The starting design is a 126-residue nanobody directed at the ribosomal silencing factor RsfS from an unclassified gammaproteobacterium.

Starting nanobody: QVQLVESGGGLVQAGGSLRLSCAASGNIPRVYQMGWYRQTPGSQRELVATIRNLFGVFAGNTNYVDSVKGRFTISGDNAKNTVYLQMSSLKPEDTAVYYCNLEPLLPSESYEYDYWGQGTQVTVSS

Target: MNKKLNNLIKKNLEEVKAIDTKILDLSKIDAFTEQLIVTTGTSKPHISAISKKITEELKKNKIKVYGFEGRGSKDWVLIDLGEVVLNIMSSSARELYDLESLWDPNL

The two are predicted to dock like this:
Amino acid sequence: MNKKLNNLIKKNLEEVKAIDTKILDLSKIDAFTEQLIVTTGTSKPHISAISKKITEELKKNKIKVYGFEGRGSKDWVLIDLGEVVLNIMSSSARELYDLESLWDPNL
Amino acid sequence: QVQLVESGGGLVQAGGSLRLSCAASGNIPRVYQMGWYRQTPGSQRELVATIRNLFGVFAGNTNYVDSVKGRFTISGDNAKNTVYLQMSSLKPEDTAVYYCNLEPLLPSESYEYDYWGQGTQVTVSS
Repeated sequence: MNKKLNNLIKKNLEEVKAIDTKILDLSKIDAFTEQLIVTTGTSKPHISAISKKITEELKKNKIKVYGFEGRGSKDWVLIDLGEVVLNIMSSSARELYDLESLWDPNL
Repeated sequence: QVQLVESGGGLVQAGGSLRLSCAASGNIPRVYQMGWYRQTPGSQRELVATIRNLFGVFAGNTNYVDSVKGRFTISGDNAKNTVYLQMSSLKPEDTAVYYCNLEPLLPSESYEYDYWGQGTQVTVSS
């Protein structure tokens, strides 16, 4: 199940040219989600296009969206799918908030 | 939606210490900032200290107003969704109503405005 959702997200992120997608597997540490996905958009319109593509494909596949934060943001859109949390960030926000250092189980 | 419950205010002599607590509950955003503000009569609320929470972890990105640096410490308990303000070396000018605040970090229709506690009085006698 997680592999199908991850593949759907990964495919659609590639189609909209999201940059440097990283998947953090949190399933072994009893965290708030099983997978934390961080990807980069190059501009406010690009971040918006990524989030729109993803939410449209999730709706087509009848996947429930539990939360959506940062709509219209130039820096960070967060889509909470329960078992996966997707973060679409500018490169500057990605560096500033550094979710990867906070949540990477291998660090 | 989000509810903030403050405690720990009171009367204390100058040089003394006090710890404020603020517990957050309800439909909390995934990424937010909590903090303390204070207000005296006739003045605007003043930021005292803030701490960031990313996905349930208080991450240590703390900020303080200059007048409390070295005397006040903000911290959080991830399991209880609670922030603390440890106040030491208290001065009479620290006398104020202290308000807990929760601010979503990201714009959202689900989180229209900042959330505020009811306030707790801190009185520092000379």

The nanobody sits across the target's strands and neighbouring helices. From CDR2, L54 and F55 reach into a largely hydrophobic patch that includes target W76 and L99, flanked by binder R52 and V57. In CDR1, R30 forms a salt bridge with target D80, and V31 rests on target W76 and L78. In CDR3, L106 and P107 meet the target around G70.

All structures and binding changes here come from computer prediction, not laboratory measurement. Numbering runs sequentially along each chain rather than following an antibody scheme. Mutations are always in the binder, and each design is built on and compared with the best so far, called the reference.

## Design 1: V57H

Q: V57 in CDR2 leans on target W103. Is V57H predicted to compromise recognition of the target?

A: No, predicted recognition is essentially unaffected. Histidine keeps the contact with target W103 and also reaches L102, to no evident advantage. The starting design remains the reference.

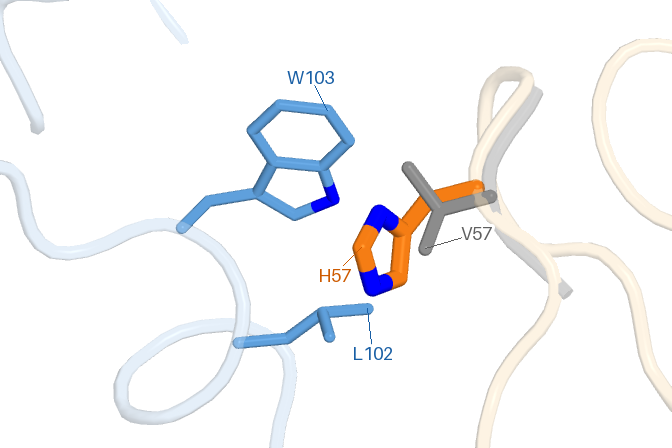
V57H beside target L102 and W103, with the old side chain gray, the new one orange and target residues blue. Here and below, any dashes link polar atoms that lie close in one sampled model; the text follows the consensus of the predictions, so the two can differ.

## Design 2: R52Q

Q: R52 in CDR2 lies against target Y97. What happens to modelled binding with R52Q?

A: It is roughly unchanged, and the mutation is not kept. Glutamine still touches target Y97, while binder F55 picks up target L36. The positive charge at position 52 appears dispensable.

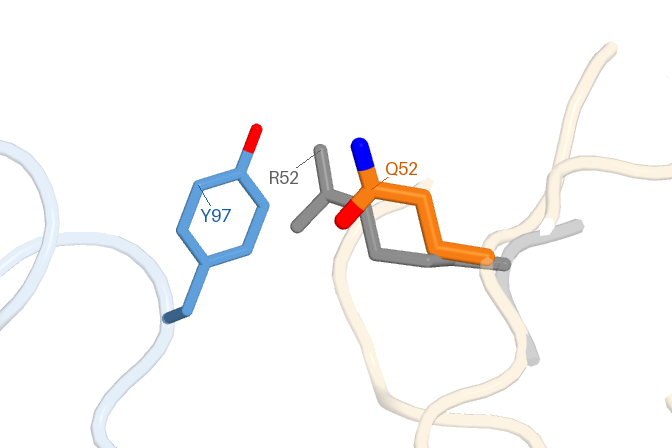
R52Q next to target Y97.

## Design 3: L106K

Q: L106 in CDR3 contacts target E69, G70 and W76. Does L106K show enhanced predicted affinity over the reference?

A: No, it is greatly diminished. Lysine keeps those neighbours and forms a salt bridge with target E69, but binder V57 and P107 lose their packing. The ion pair probably cannot repay the cost of placing charge where leucine covered an aromatic ring.

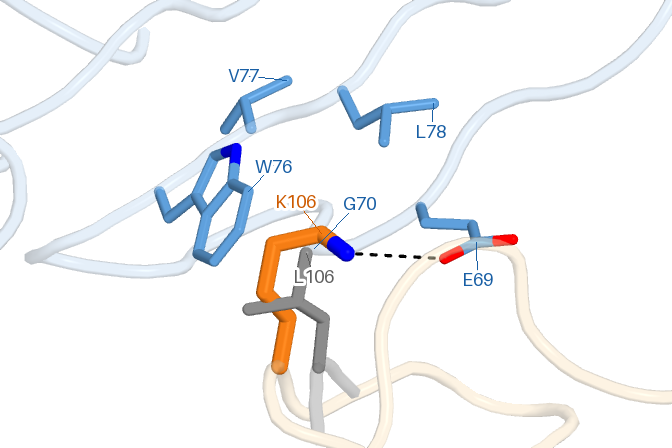
L106K among target E69, G70, W76 and L78.

## Design 4: L106H

Q: Does L106H, replacing the same leucine over target E69, G70 and W76, compromise modelled recognition?

A: Yes, severely. Histidine hydrogen-bonds to the backbone of target W76 and touches L78, but leaves G70. Binder P107 loses its backbone bond to target G70, and binder V31 and V57 also lose contacts. A rigid, polar ring seems to fit this spot poorly.

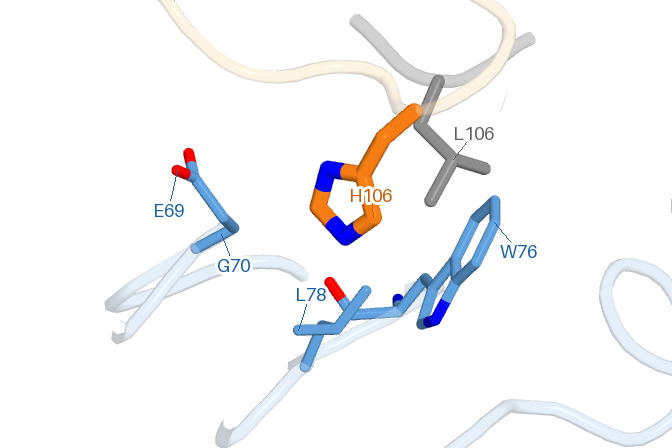
L106H near target E69, G70, W76 and L78, with the old binder laid onto the new pose.

## Design 5: E109D

Q: E109 in CDR3 only grazes target R71. How does computed binding respond to E109D?

A: It hardly moves, so E109 stays. The shorter aspartate has the same charge and the same marginal contact, as suits a position at the rim.

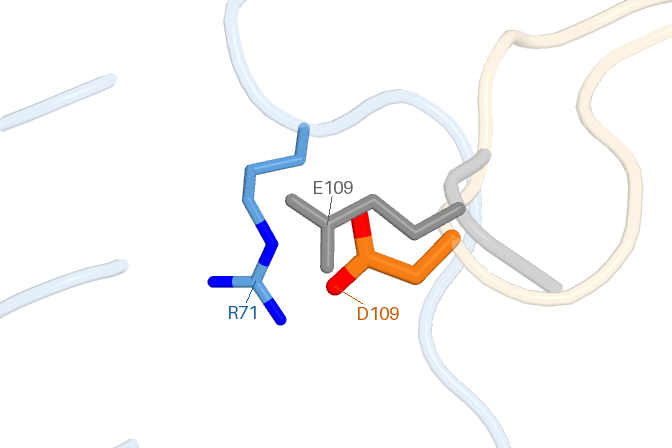
E109D near target R71.

## Design 6: L106R, P107M, S108R

Q: In CDR3, L106 covers target E69, G70 and W76, P107 shares a backbone hydrogen bond with target G70, and S108 skims target F68 and E69. Do L106R, P107M and S108R together enhance predicted affinity?

A: No, it is diminished. Neither arginine finds a stable partner, and methionine touches target E69 and G70 without the backbone bond. Losing leucine's cover is a plausible cause, though the mutations cannot be judged separately.

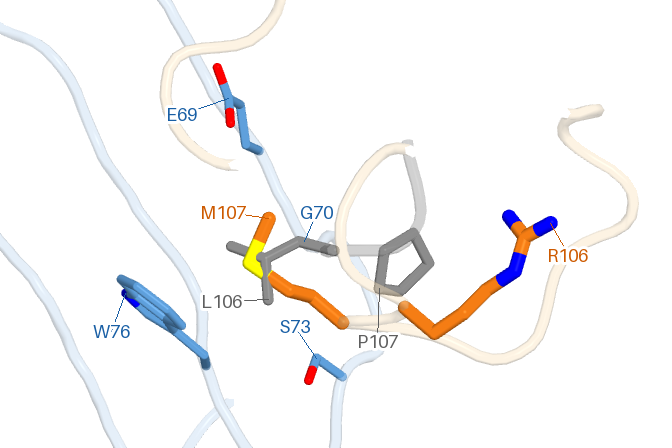
L106R and P107M near target E69, G70 and W76, with the old binder laid onto the new pose.

## Design 7: V31R

Q: V31 in CDR1 rests on target W76 and L78. Is V31R expected to compromise recognition?

A: Yes, predicted recognition suffers badly. Arginine adds a salt bridge to target E69 and a hydrogen bond to the W76 backbone, but binder L106 loses its packing against target E69, as does binder P107 against target G70. The long, charged side chain may crowd CDR3.

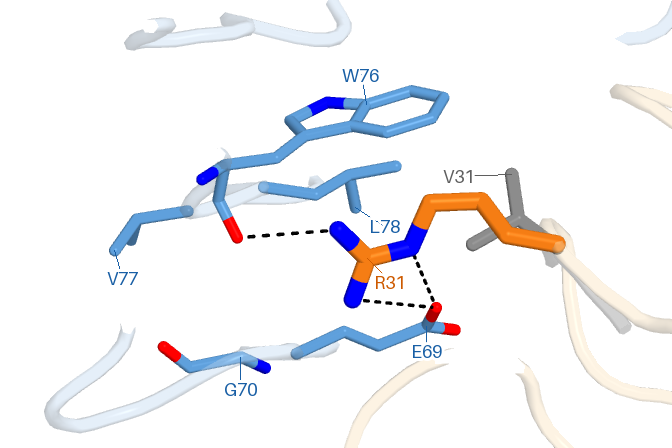
V31R among target E69, G70, W76 and L78.

## Design 8: L54R

Q: L54 in CDR2 nestles among target W76, Y97, L99 and L102. What happens to predicted binding with L54R?

A: It gets much weaker. The nanobody can no longer be placed reliably, so new contacts cannot be read. Burying a charge among these aromatic and aliphatic side chains is the likely problem.

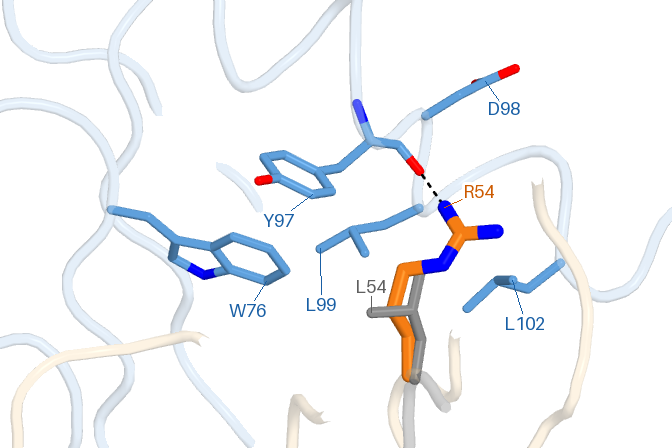
L54R with target W76, Y97, L99 and L102.

## Design 9: F55Y

Q: F55 in CDR2 is surrounded by target F32, W76, L78, V85, L99 and W103. Does F55Y show enhanced computed affinity over the reference?

A: Yes, it is enhanced, and this design becomes the reference. Tyrosine hydrogen-bonds to target N87 and touches L36, while giving up W76 and L78. The backbone of binder L54 also gains a bond to target W103. The hydroxyl probably helps by meeting a polar partner while the ring still fills the hydrophobic pocket.

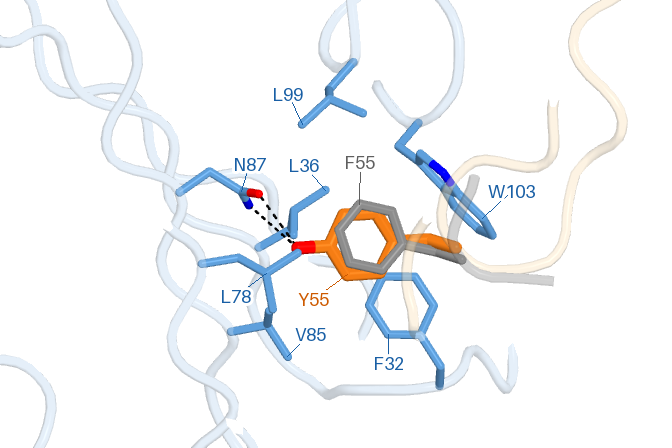
F55Y among target F32, L36, V85, N87, L99 and W103.

## Design 10: A59G, P107Y, S108Y

Q: A59 in CDR2 brushes target L102, and P107 bonds to target G70. S108 now touches target E69 and hydrogen-bonds to the F68 backbone. Do A59G, P107Y and S108Y compromise predicted recognition?

A: Yes, it is compromised. Both hydrogen bonds disappear, Y107 only skims the target, and G59 and Y108 make no lasting contact. The bulky tyrosines may keep CDR3 from lying close, although A59G could contribute.

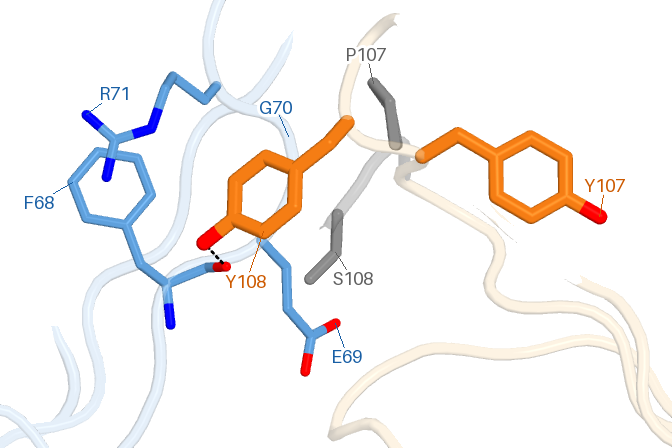
P107Y and S108Y beside target F68, E69, G70 and R71.

## Design 11: R52H

Q: R52 still lies against target Y97. What happens to modelled binding if we go with R52H?

A: Very little, and the reference stands. Histidine preserves that contact, as glutamine did. Binder S108 loses its bond to target F68, which suggests that this bond matters little.

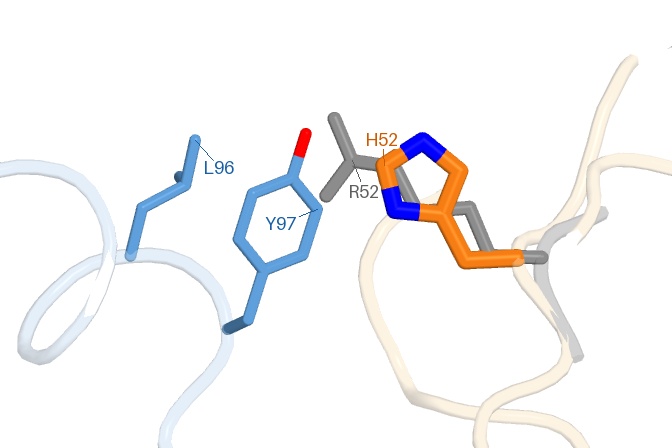
R52H beside target L96 and Y97.

## Design 12: L105F

Q: L105 in CDR3 makes only glancing contact with target Y97. Does L105F enhance predicted affinity?

A: No, it is diminished. Phenylalanine reaches target W76 and Y97, but binder L54 loses its backbone bond to target W103. Since L54 uses those same aromatic neighbours, the larger ring may disturb its seating.

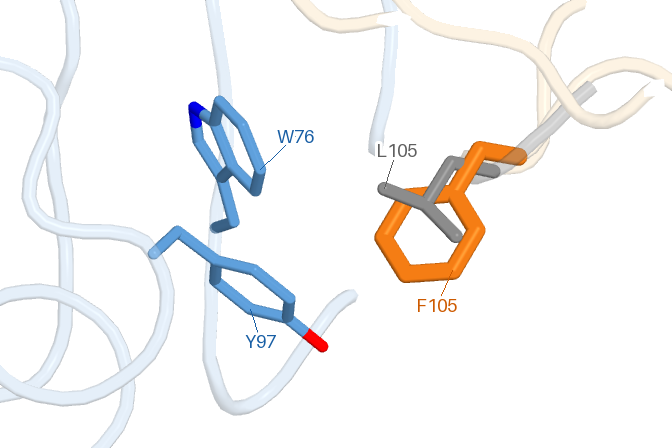
L105F next to target W76 and Y97.

## Design 13: P107G

Q: P107 rests against target G70, and their backbones share a hydrogen bond. Does P107G compromise computed recognition?

A: No, it is about the same, and proline is retained. Glycine keeps the bond without the packing, while binder Y111 takes over from S108 against target E69. The backbone pairing seems to matter more than the proline ring.

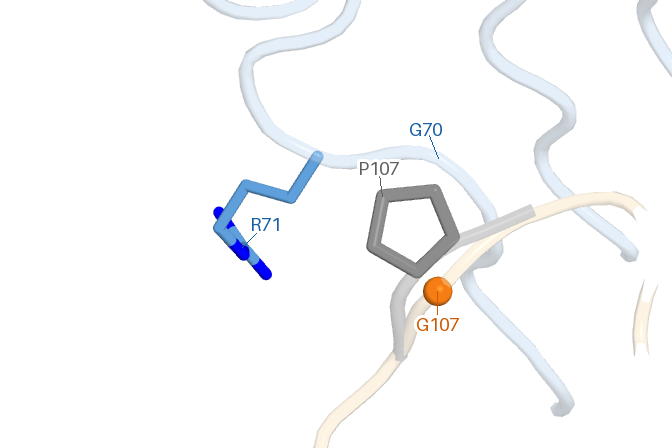
P107G beside target G70 and R71.

## Design 14: P29R

Q: P29 in CDR1 scarcely reaches target E69. What does P29R do to predicted binding?

A: It weakens sharply, and no dependable binding pose emerges. Proline's slight contact does not explain this. It may instead shape the loop that presents binder R30 and V31.

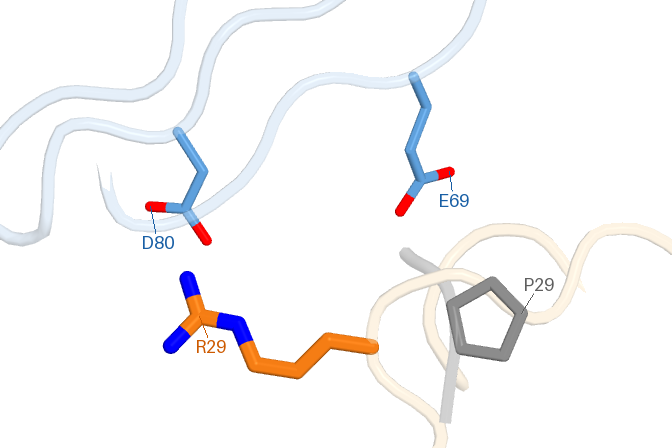
P29R near target E69 and D80, with the variant laid onto the earlier design's pose.

## Design 15: I28L, V57R, E103Y

Q: I28 in CDR1 and E103 in CDR3 have no consistent target contact, while V57 now touches target L102 and W103. Do I28L, V57R and E103Y enhance modelled affinity over the reference?

A: Yes, it is enhanced, and all three join F55Y in the new reference. R57 keeps valine's neighbours and hydrogen-bonds to the backbone of target L102, while binder L28 and Y103 still have no regular partner. Binder Y55 also regains target L78. Arginine's reach to a backbone carbonyl is a plausible explanation, but no design isolates it.

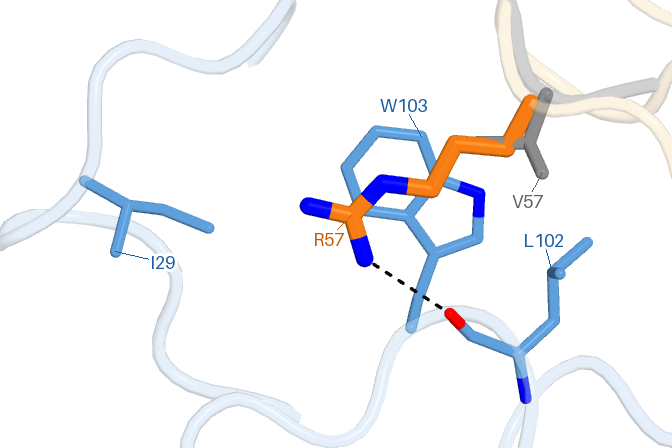
V57R with target I29, L102 and W103.

## Design 16: L54I, Y55S, R57Y

Q: L54 sits among target W76, Y97, L99 and L102, Y55 fills the pocket at target N87, and R57 bonds to target L102. Are L54I, Y55S and R57Y predicted to compromise recognition?

A: Yes, drastically, and the modelled complex is too uncertain to interpret. Serine would probably leave the aromatic pocket mostly empty, though changed branching at position 54 and the loss of arginine may also count.

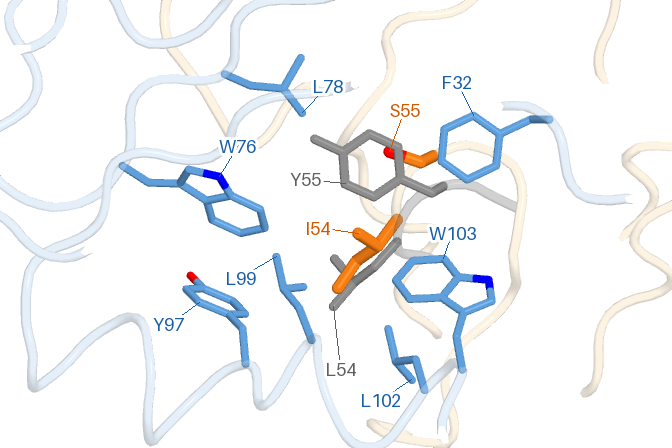
Y55S and L54I among target F32, W76, Y97, L99 and W103.

## Design 17: S108H

Q: S108 lies alongside target E69. What happens to computed binding with S108H?

A: It stays roughly level, and serine remains. Histidine makes the same contact and adds no other, suggesting that this edge position has room to spare.

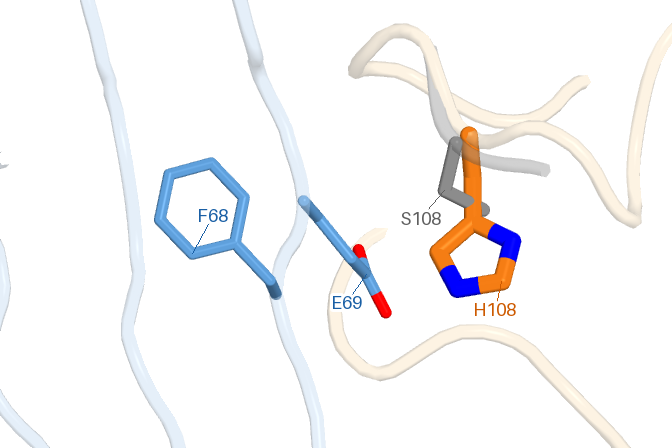
S108H near target F68 and E69.

## Design 18: R52V

Q: R52 continues to contact target Y97. Does the R52V variant show enhanced predicted affinity?

A: Yes, it is enhanced, and R52V enters the reference. Valine still meets target Y97, and binder framework residue N61 gains a hydrogen bond to the backbone of target L96. Glutamine and histidine brought no gain, so removing charge alone is an unlikely explanation. A compact, nonpolar side chain may let the nanobody settle closer to this helix.

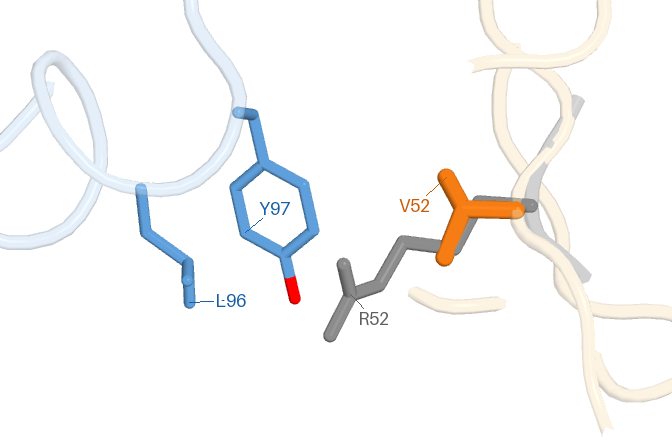
R52V beside target L96 and Y97.

## Design 19: L54E, Y55L, L106T

Q: L54 and L106 both contact target W76, and Y55 occupies the pocket containing target N87. Do L54E, Y55L and L106T compromise modelled recognition?

A: Yes, heavily. E54 loses target W76 and Y97, while L55 fills less of the pocket and cannot bond to target N87. T106 gains hydrogen bonds to target E69 and G70. These apparently cannot offset the lost hydrophobic contact, though each mutation's share is unknown.

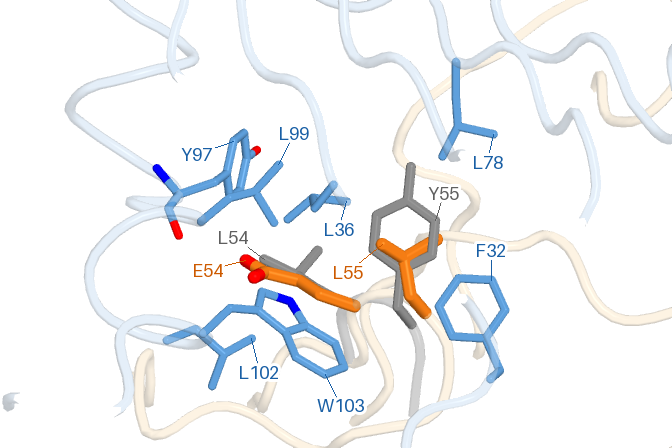
Y55L and L54E among target F32, L36, Y97, L99 and W103.

## What the predictions favor

The best overall is design 18, which carries I28L, R52V, F55Y, V57R and E103Y. Its predicted binding is far better than that of the starting design, and its interface is modelled with confidence.

Final nanobody: QVQLVESGGGLVQAGGSLRLSCAASGNLPRVYQMGWYRQTPGSQRELVATIVNLYGRFAGNTNYVDSVKGRFTISGDNAKNTVYLQMSSLKPEDTAVYYCNLYPLLPSESYEYDYWGQGTQVTVSS

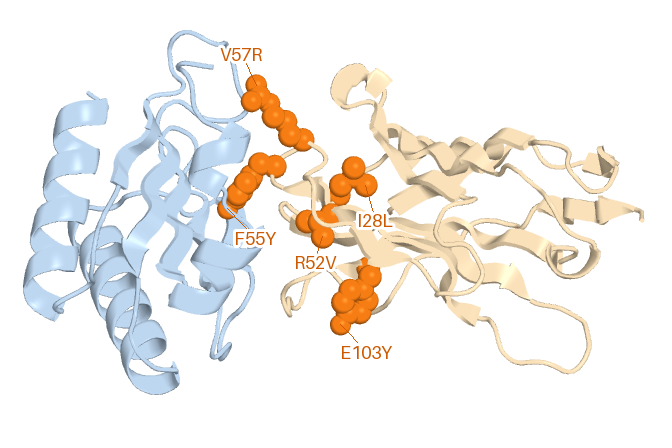
The final complex, with the target pale blue, the binder pale orange and side chains that differ from the start as orange spheres.

The predictions favor a hydrophobic core built on CDR2: leucine at 54 against target W76, Y97, L99 and L102, and tyrosine at 55 to fill the pocket and bond to target N87. Beside these, small, nonpolar valine does best among the residues tried at 52. Arginine at 57 can reach the backbone of target L102, although its benefit is seen only together with I28L and E103Y.

On the target's strands, the favored binder keeps aliphatic V31 and L106 over target W76 and L78, with R30 paired to target E69 and D80. It also keeps proline at 29 and a backbone at 107 that can bond to target G70. Binder positions 108 and 109 tolerate the single changes tried.

The predictions argue against charged or polar replacements at binder positions 31, 54 and 106, even when they add a salt bridge or hydrogen bond. They also disfavor phenylalanine at 105, and combinations that shrink 55 or put bulky residues at both 107 and 108. New polar bonds appear useful on this target when the hydrophobic core stays intact.